Researcher: The target is the SEA domain of rat transmembrane protease serine 11G, whose residues carry no prefix: KTHYYQASFWIPSIKYSSDLSEEQSKLQINLKQKINNEIDVIFQRSSLKHHYVKSQVVNFRPSNDGVKADILIKFQIPRKNADTLRSEADSILNKKLQSSQSFLKRDISLPYLREMNAAQ

The starting antibody Fv, with heavy (H:) and light (L:) chains each numbered sequentially, is: VH: EVQLVQSGAEVKKPGSSVKVSCKASGGNFKDYTISWVRQAPGQGLEWMGAIIVDLDKTNYAQKFQGRVTITADESTSTAYMELSSLRSEDTAVYYCARRRSGSRALAYWGQGTLVTVSS VL: NFMLTQPHSVSESPGKTVTISCTRSSGNIGDDSVQWYQQRPGSAPTTVIYENNKRPSGVPDRFSGSIDSSSNSASLTISGLKTEDEADYYCQSSDSSSNHLIFGGGTKLTVL

Predicted complex (target, then binder):
């Protein structure tokens, strides 16, 4: 069964700018790639590596101290194993992103993965 | 430059189905999110649903759940919207539009496809 | 899902300024970005404002957008009105819990 989760991340190292909102700008393309690559590495090196499929940046939002990004994350997992998927994915993200060196941080105002359109 | 070109106008009978195509050019189709929006004569814009191509993730407005199917064919860079069990109130211009990269805004609208449902 | 309410029509003289409102029925206008589309008769919509207040390339700077949390609304402001601005205008936002797009009912702008 396929599961989609939305996550929100805070990126304090990037100032929100008109270039980031400009479609196909170097800044936007590079930031989306960096985010996707980081999420790929996090899950591909985790207990969920065989269930993680891919992620996509949905949008960027301004923040007083940086940029926020909303991301959809796709998993495929046997139905009988799905009950703990969200909590495992959250735990993996929290562990990997708690370092002060981390490029991505969890958005405090949206601190948990939310499953999107589960009944679809 | 990004362009969305839709299939031509159709006349359909009540109870049948219609499938409208939306061919994208310019850019990488796999990175697109394609929305479908309709507009009945003299009426406003109504969002029907969307597909995130790379994720194969569909999302449908509640009003159309069960009647609409949105698909994408990466090999032809084409999105499709199929609406079943057509009624006369489904007579409308159907637009595809691509989501603006990095936002939830729509950009780059197709030219529209008139679908007329009449007996 | 919430609703977005727009006035049915507005009118103003060339050279003047008009503001079109878009009021959100539940939740907060600031929770999700607001877009504005212009549609001339017989044509597909085009985006004139996205992300509350940003203009796509090619849209004149006399078009501006804003949001107001106290009235729970967004506004499209067109200054220096020209006759070619006569069109239908739609606001749009998103419901973040469903990722559904919500359109306002549309406003017919007449330039007299």
């Amino acid at each position: 069964k396929t599961h989609y989760y939305q996550a929100s991340f805070w990126i304090p190292s990037i100032k929100y700018s008109s270039d980031l909102s400009e479609e196909q700008s170097k800044l936007q393309i590079n930031l989306k790639q960096k985010i996707n690559n980081e999420i790929d590495v996090i899950f591909q090196r985790s207990s969920l590596k065989h269930h993680y499929v891919k992620s996509q940046v949905v949008n960027f939002r301004p923040s007083n101290d940086g940029v926020k990004a909303d991301i959809l994350i796709k998993f495929q997992i046997p139905r009988k194993n799905a009950d703990t998927l969200r909590s495992e994915a959250d735990s993996i993200l929290n562990k990997k992103l708690q370092s002060s060196q981390s490029f991505l941080k969890r958005d405090i105002s949206l601190p948990y993965l939310r499953e999107m359109n589960a009944a679809q | 430059e990004v362009q969305l070109v839709q299939s031509g106008a159709e006349v359909k009978k009540p109870g049948s189905s219609v499938k409208v195509s939306c061919k994208a050019s310019g850019g990488n189709f796999k990175d697109y999110t394609i929305s479908w929006v309709r507009q009945a004569p003299g009426q406003g814009l109504e969002w029907m649903g969307a597909i995130i191509v790379d994720l194969d993730k569909t999302n449908y407005a509640q009003k159309f759940q069960g009647r609409v199917t949105i698909t994408a064919d990466e090999s032809t860079s084409t999105a499709y919207m199929e609406l079943s069990s057509l009624r006369s109130e489904d007579t409308a211009v159907y637009y595809c539009a691509r989501r603006r990269s990095g936002s939830r805004a729509l950009a780059y609208w197709g030219q529209g496809t008139l679908v007329t449902v009449s007996s | 899902n919430f609703m977005l309410t727009q006035p049915h029509s507005v009118s103003e003289s060339p050279g003047k300024t008009v503001t079109i409102s878009c009021t959100r029925s539940s939740g907060n206008i600031g929770d999700d970005s607001v877009q504005w589309y212009q549609q001339r008769p017989g044509s597909a919509p085009t985006t004139v404002i996205y992300e509350n207040n940003k203009r796509p390339s090619g849209v004149p700077d006399r078009f501006s957008g804003s949001i107001d949390s106290s009235s729970n609304s967004a506004s499209l402001t067109i200054s220096g009105l020209k006759t070619e601005d006569e069109a239908d205008y739609y606001c749009q936002s998103s419901d973040s819990s469903s990722n559904h797009l919500i359109f306002g009912g549309g406003t017919k702008l007449t330039v007299l």

Modeller: Every structure and outcome here is a computed prediction, with no experimental confirmation.

Researcher: In the first trial, does H:R104Y in CDR-H3 loosen the binder's hold on the target?

Modeller: No, the predicted hold becomes firmer, and this variant becomes the parent for further substitutions. Tyrosine still rests against N59 but gives up arginine's hydrogen bond to it and a salt bridge with D70. Neighbouring H:S103 gains a backbone hydrogen bond with V58, so the ring may help the loop settle against this target strand.

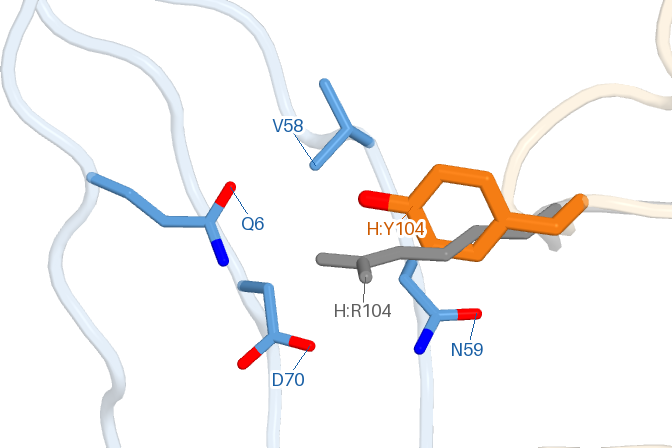
H:R104Y near V58, N59 and D70, with the old side chain gray, the new one orange and target residues blue. In every panel, a dashed line is a polar contact in that particular model; only those that persist from model to model count as bonds in the text.

Researcher: H:D54L in CDR-H2: good idea or bad idea for binding?

Modeller: Neither, really. Predicted binding holds steady, so the parent stays. Aspartate's salt bridge with K54 goes, while leucine lies against both K54 and Q56, perhaps an even trade.

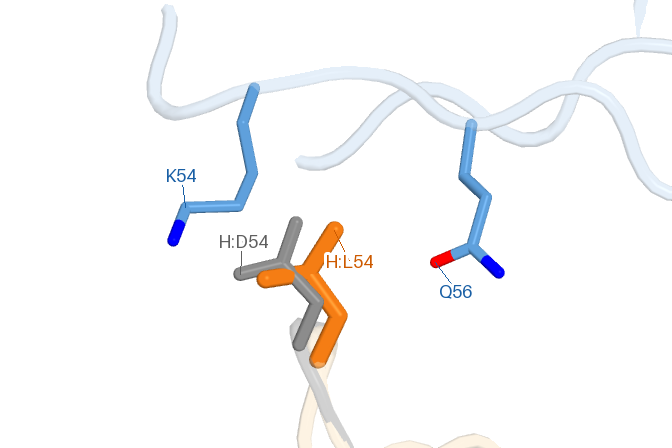
H:D54L beside target K54 and Q56.

Researcher: Tell me whether H:I52W and H:D56M in CDR-H2, with L:K54I in CDR-L2, affect binding.

Modeller: They seem to: predicted binding weakens, and none is kept. Tryptophan reaches L72 and M116, but H:M56 loses the backbone hydrogen bond to Y4, and L:I54 only grazes S21, where lysine rested. Those losses may outweigh the added packing, though no one substitution can be blamed.

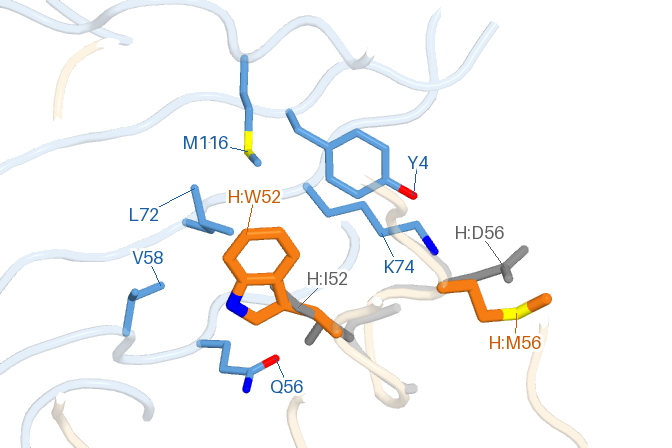
H:I52W and H:D56M with target Y4, L72 and M116.

Researcher: Is binding preserved, improved or reduced following L:K54R?

Modeller: Slightly improved in the prediction, making this the parent. Lysine simply leaned on S21, whereas arginine hydrogen-bonds to it and lies against S18. Its broad polar tip plausibly suits these helical serines.

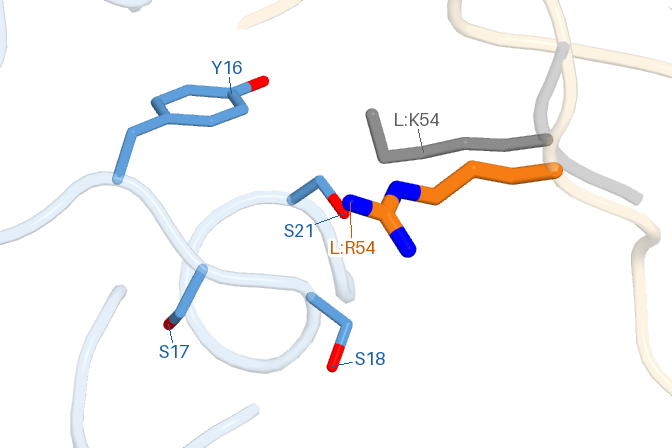
L:K54R beside target S18 and S21.

Researcher: Does H:T33S in CDR-H1 reduce the hold on the target?

Modeller: No, the modelled hold is about the same, and threonine stays. It only brushes Q56, and serine makes no consistent contact, so there seems little to lose.

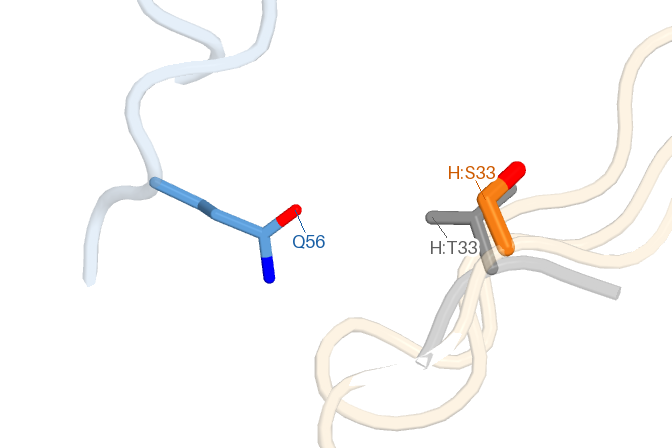
H:T33S near target Q56.

Researcher: H:R100L and H:S101G in CDR-H3, plus L:N99K in CDR-L3: good idea or bad?

Modeller: Bad idea; predicted binding drops sharply, so the parent stands. Leucine loses arginine's packing against E23. Glycine keeps a backbone bond to E23 but loses serine's packing there and the bond to Q28, while L:K99 gives up the hydrogen bond to Q6. The H:S103 backbone bond with V58 also goes. A more flexible CDR-H3 could contribute, but the three effects cannot be separated.

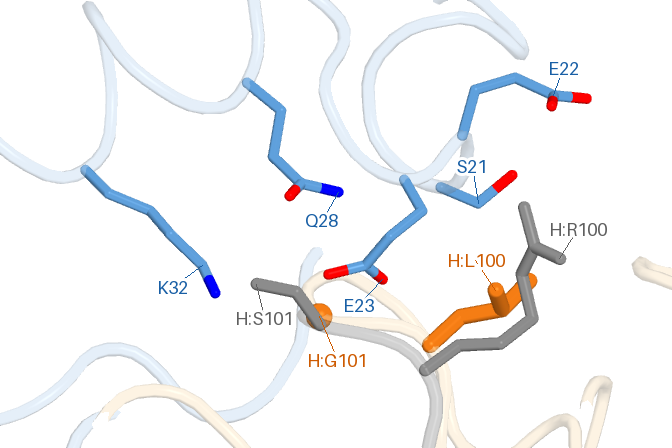
H:S101G and H:R100L with target E23, Q28 and K32.

Researcher: Tell me whether H:K57M and H:T58H in CDR-H2, with L:S96E in CDR-L3, affect binding.

Modeller: They don't appear to in the prediction, and none carries forward. Methionine keeps lysine's contact with Y4 and trades N117 for L72 and M116. H:H58 bonds to N117 through its backbone, and L:E96 adds a salt bridge with R114 and contact with L110. The contacts don't explain why nothing is gained.

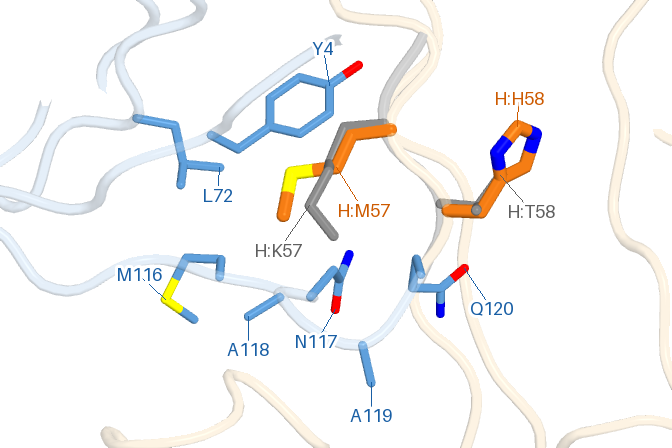
H:K57M and H:T58H with target Y4, L72, M116 and N117.

Researcher: Is binding preserved, improved or reduced following H:L55M in CDR-H2 with H:S101Y and H:G102L in CDR-H3?

Modeller: Slightly reduced, as modelled, so the parent remains. Methionine extends leucine's contacts to S55, I73 and K74, and H:L102 adds packing around F60 while keeping its backbone bond. However, H:Y101 reaches Q24 at the expense of bonds to Q28 and K32, and H:S103 loses its bond with V58. Extra bulk may not repay those polar contacts.

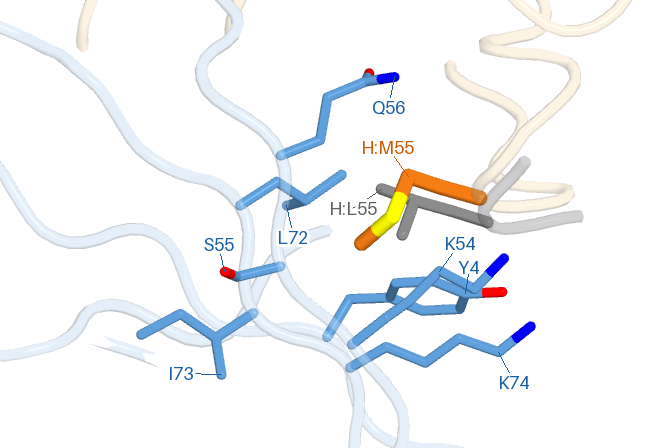
H:L55M among target K54, Q56, L72 and K74.

Researcher: Do H:T33I, H:D54L and H:K57F together weaken the hold?

Modeller: No, the predicted hold becomes firmer, and all three enter the parent. Phenylalanine loses lysine's contacts with N117 but nestles against Y4, L72, M116 and A118, a largely hydrophobic patch. H:L54 again swaps a salt bridge for packing, H:I33 only skims Q56 and V58, and H:R99 gains a bond to the V58 backbone. Since H:D54L alone was neutral, the ring is a plausible contributor, but this trial doesn't isolate it.

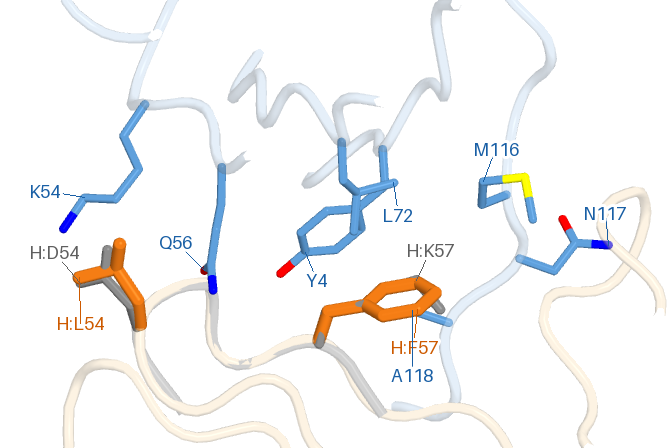
H:K57F and H:D54L with target Y4, K54, Q56, L72 and M116.

Researcher: H:F57L: good idea or bad idea for binding?

Modeller: Bad idea; computed binding drops, and phenylalanine stays. Leucine keeps Y4 but loses L72, M116 and A118. This single substitution suggests that hydrophobicity is not enough without the size and shape to span the patch.

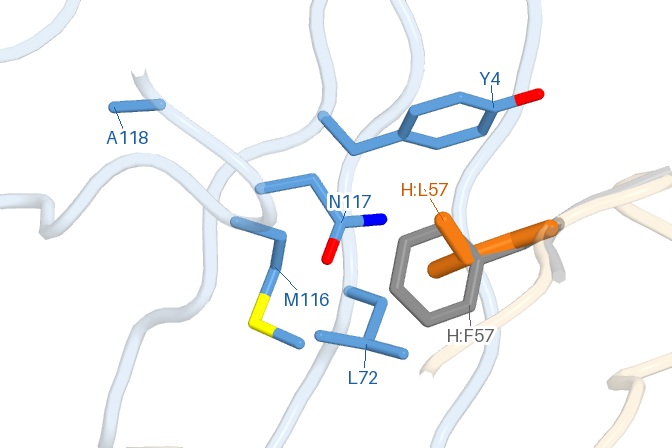
H:F57L with target Y4, L72, M116 and A118.

Researcher: Tell me whether the framework substitution L:Y50R affects binding.

Modeller: It isn't predicted to, so the parent is unchanged. Tyrosine hardly meets S21 and E22, whereas arginine bonds to the S21 backbone and forms a salt bridge with E22. The cost of stripping water from those charges may cancel the benefit.

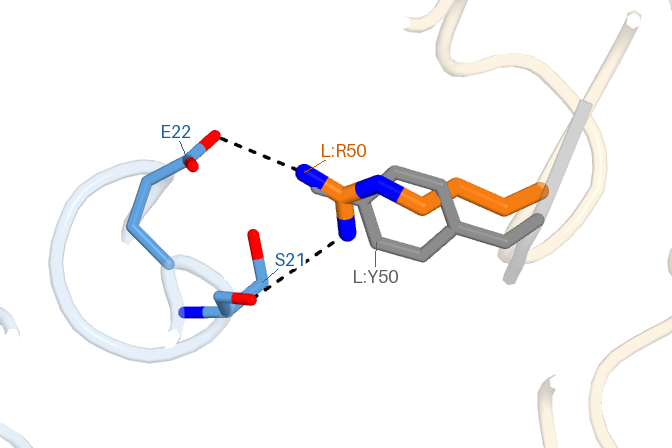
L:Y50R beside target S21 and E22.

Researcher: Is binding preserved, improved or reduced following H:L54W?

Modeller: Preserved in the prediction, and leucine is retained. Tryptophan covers the same K54 and Q56 and adds a backbone hydrogen bond to K54. A larger side chain apparently has little more to gain here.

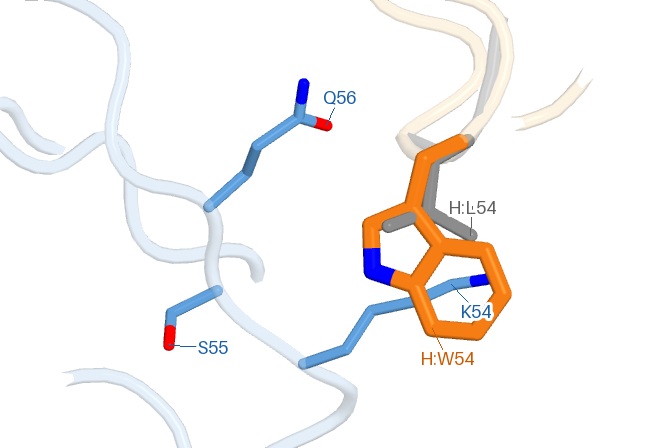
H:L54W beside target K54, S55 and Q56.

Researcher: Does H:Y32Q in CDR-H1, combined with H:L54N and H:D56G, reduce the hold?

Modeller: No, the expected hold is essentially unaffected, and the parent stays. Neither residue at H:32 makes a lasting target contact. Asparagine replaces leucine's packing with hydrogen bonds to K54 and Q56, and glycine keeps aspartate's bond to Y4, which needs only the backbone.

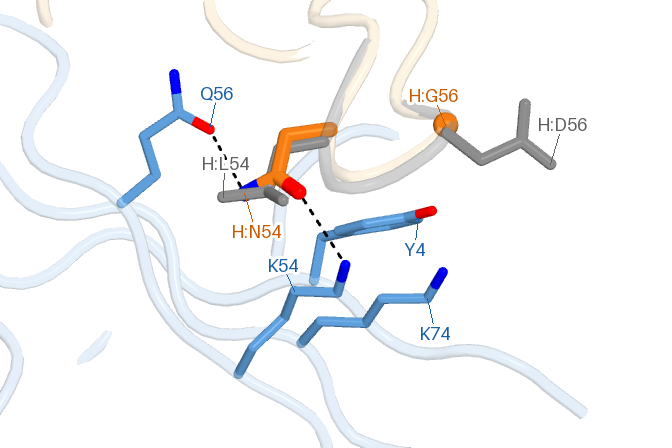
H:L54N and H:D56G with target Y4, K54 and Q56.

Researcher: H:L54Q: good idea or bad?

Modeller: Neither. Modelled binding holds steady, so leucine remains. Glutamine still lies along K54 and turns the Q56 packing into a hydrogen bond. Both target residues have polar tips on hydrocarbon stems, which may explain why they accept such different partners.

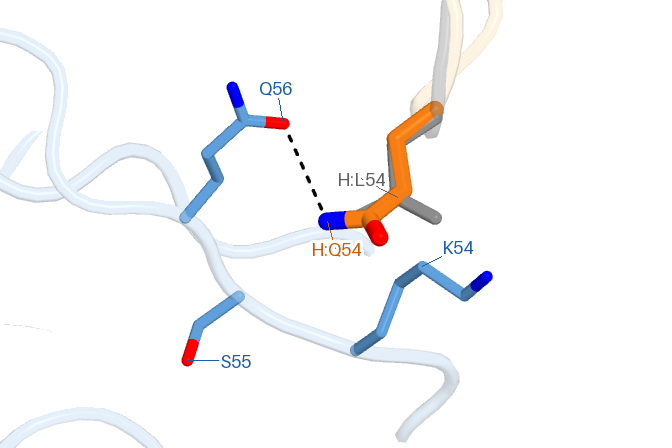
H:L54Q beside target K54, S55 and Q56.

Researcher: Tell me whether H:F57Y affects binding.

Modeller: It doesn't appear to change predicted binding, and the parent keeps phenylalanine. Tyrosine covers Y4, L72, M116 and A118 just as before, and adds contact with N117, including a bond to its backbone. The shared aromatic ring seems to be what matters.

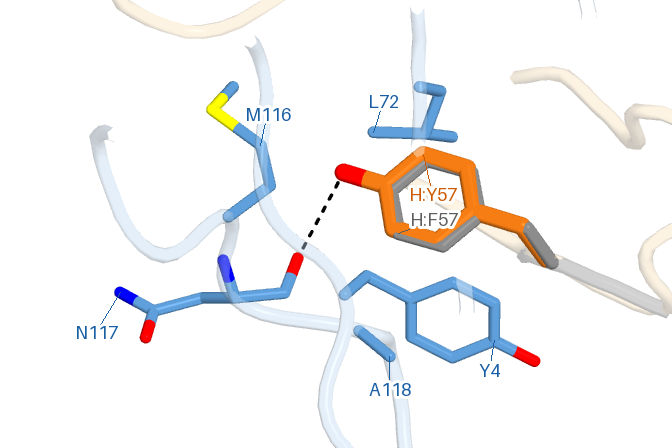
H:F57Y with target Y4, L72, M116, N117 and A118.

Researcher: Is binding preserved, improved or reduced following H:F57M, H:R100T and L:N99Y?

Modeller: Reduced, by prediction, so none is adopted. Methionine loses the ring's contact with A118. Threonine bonds to E23 and Q28 where arginine made little contact, but neighbouring H:S101 loses its grip on E23. L:Y99 keeps the Q6 bond and extends to V58 and L72. Losing the ring or rearranging CDR-H3 could each be responsible, and the tyrosine cannot be ruled out.

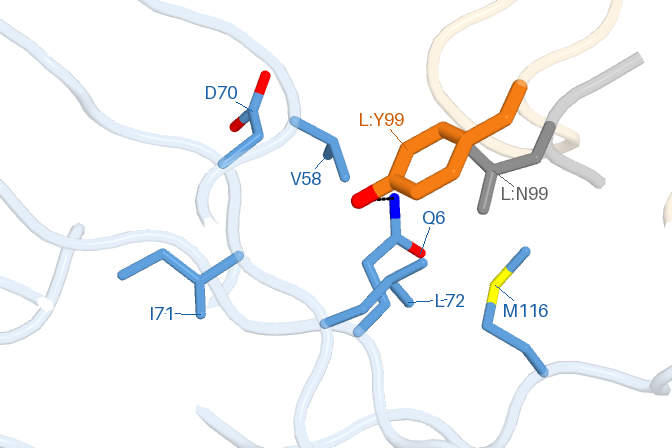
L:N99Y with target Q6, V58, L72 and M116.

Researcher: Do H:F57I, H:R100L and L:N99E reduce the hold on the target?

Modeller: Yes, the predicted hold is greatly reduced, and the parent stands. Isoleucine retains only Y4 from the ring's patch, and nearby H:L55 and H:D56 lose backbone bonds to K74 and Y4, respectively. H:L100 remains at the fringe of S21 and E23, and L:E99 keeps asparagine's contacts. That points toward a disturbed CDR-H2, without isolating the cause.

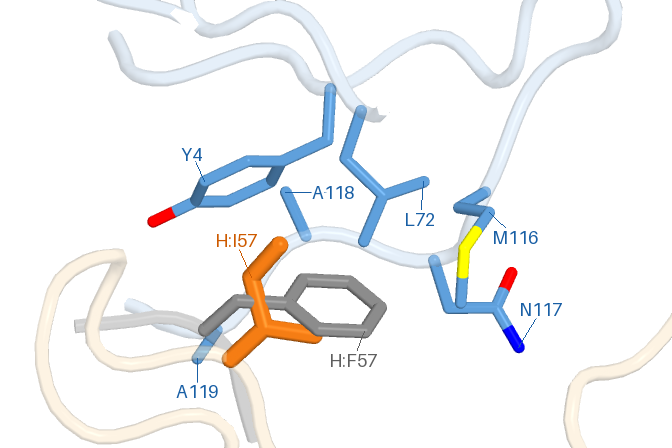
H:F57I with target Y4, L72, M116 and A118.

Researcher: Which design ranks highest overall?

Modeller: The one carrying H:T33I, H:D54L, H:K57F, H:R104Y and L:K54R, which is predicted to bind far better than the start, with a confidently modelled interface: VH: EVQLVQSGAEVKKPGSSVKVSCKASGGNFKDYIISWVRQAPGQGLEWMGAIIVLLDFTNYAQKFQGRVTITADESTSTAYMELSSLRSEDTAVYYCARRRSGSYALAYWGQGTLVTVSS VL: NFMLTQPHSVSESPGKTVTISCTRSSGNIGDDSVQWYQQRPGSAPTTVIYENNRRPSGVPDRFSGSIDSSSNSASLTISGLKTEDEADYYCQSSDSSSNHLIFGGGTKLTVL

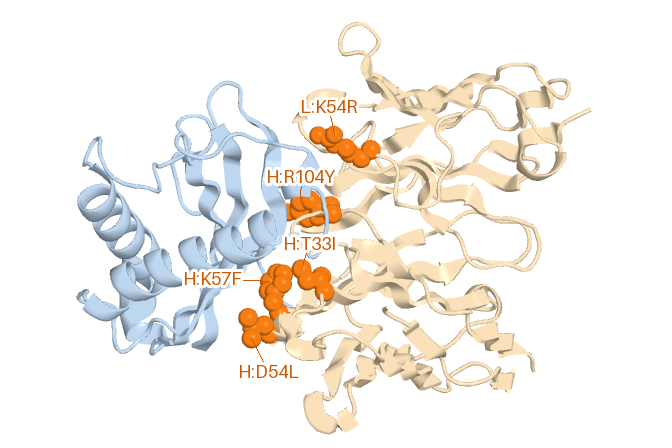
The final complex, with the target pale blue, the binder pale orange and side chains that differ from the start as orange spheres.

Researcher: What does this target want from a binder?

Modeller: The predictions favor an aromatic ring at H:57, phenylalanine or tyrosine, spanning Y4, L72, M116 and A118. They prefer tyrosine to arginine at H:104 against N59, and slightly prefer arginine to lysine at L:54 near S18 and S21.

They also favor keeping the surrounding polar network. H:L55 and H:D56 offer backbone bonds around Y4 and K74, H:G102 pairs with the F60 backbone, and H:R98 forms a salt bridge with E23. Small, polar H:S101 engages E23, Q28 and K32, and L:N99 bonds to Q6. By contrast, H:54 accepts charged, polar and hydrophobic side chains about equally.

The predictions argue against leucine at H:57, and possibly isoleucine. Replacing H:S101, or changing H:R100 and L:N99 together, also looks risky, though that evidence comes only from combined substitutions. New salt bridges to E22 or R114 come with no predicted gain, so an added contact need not mean a better design.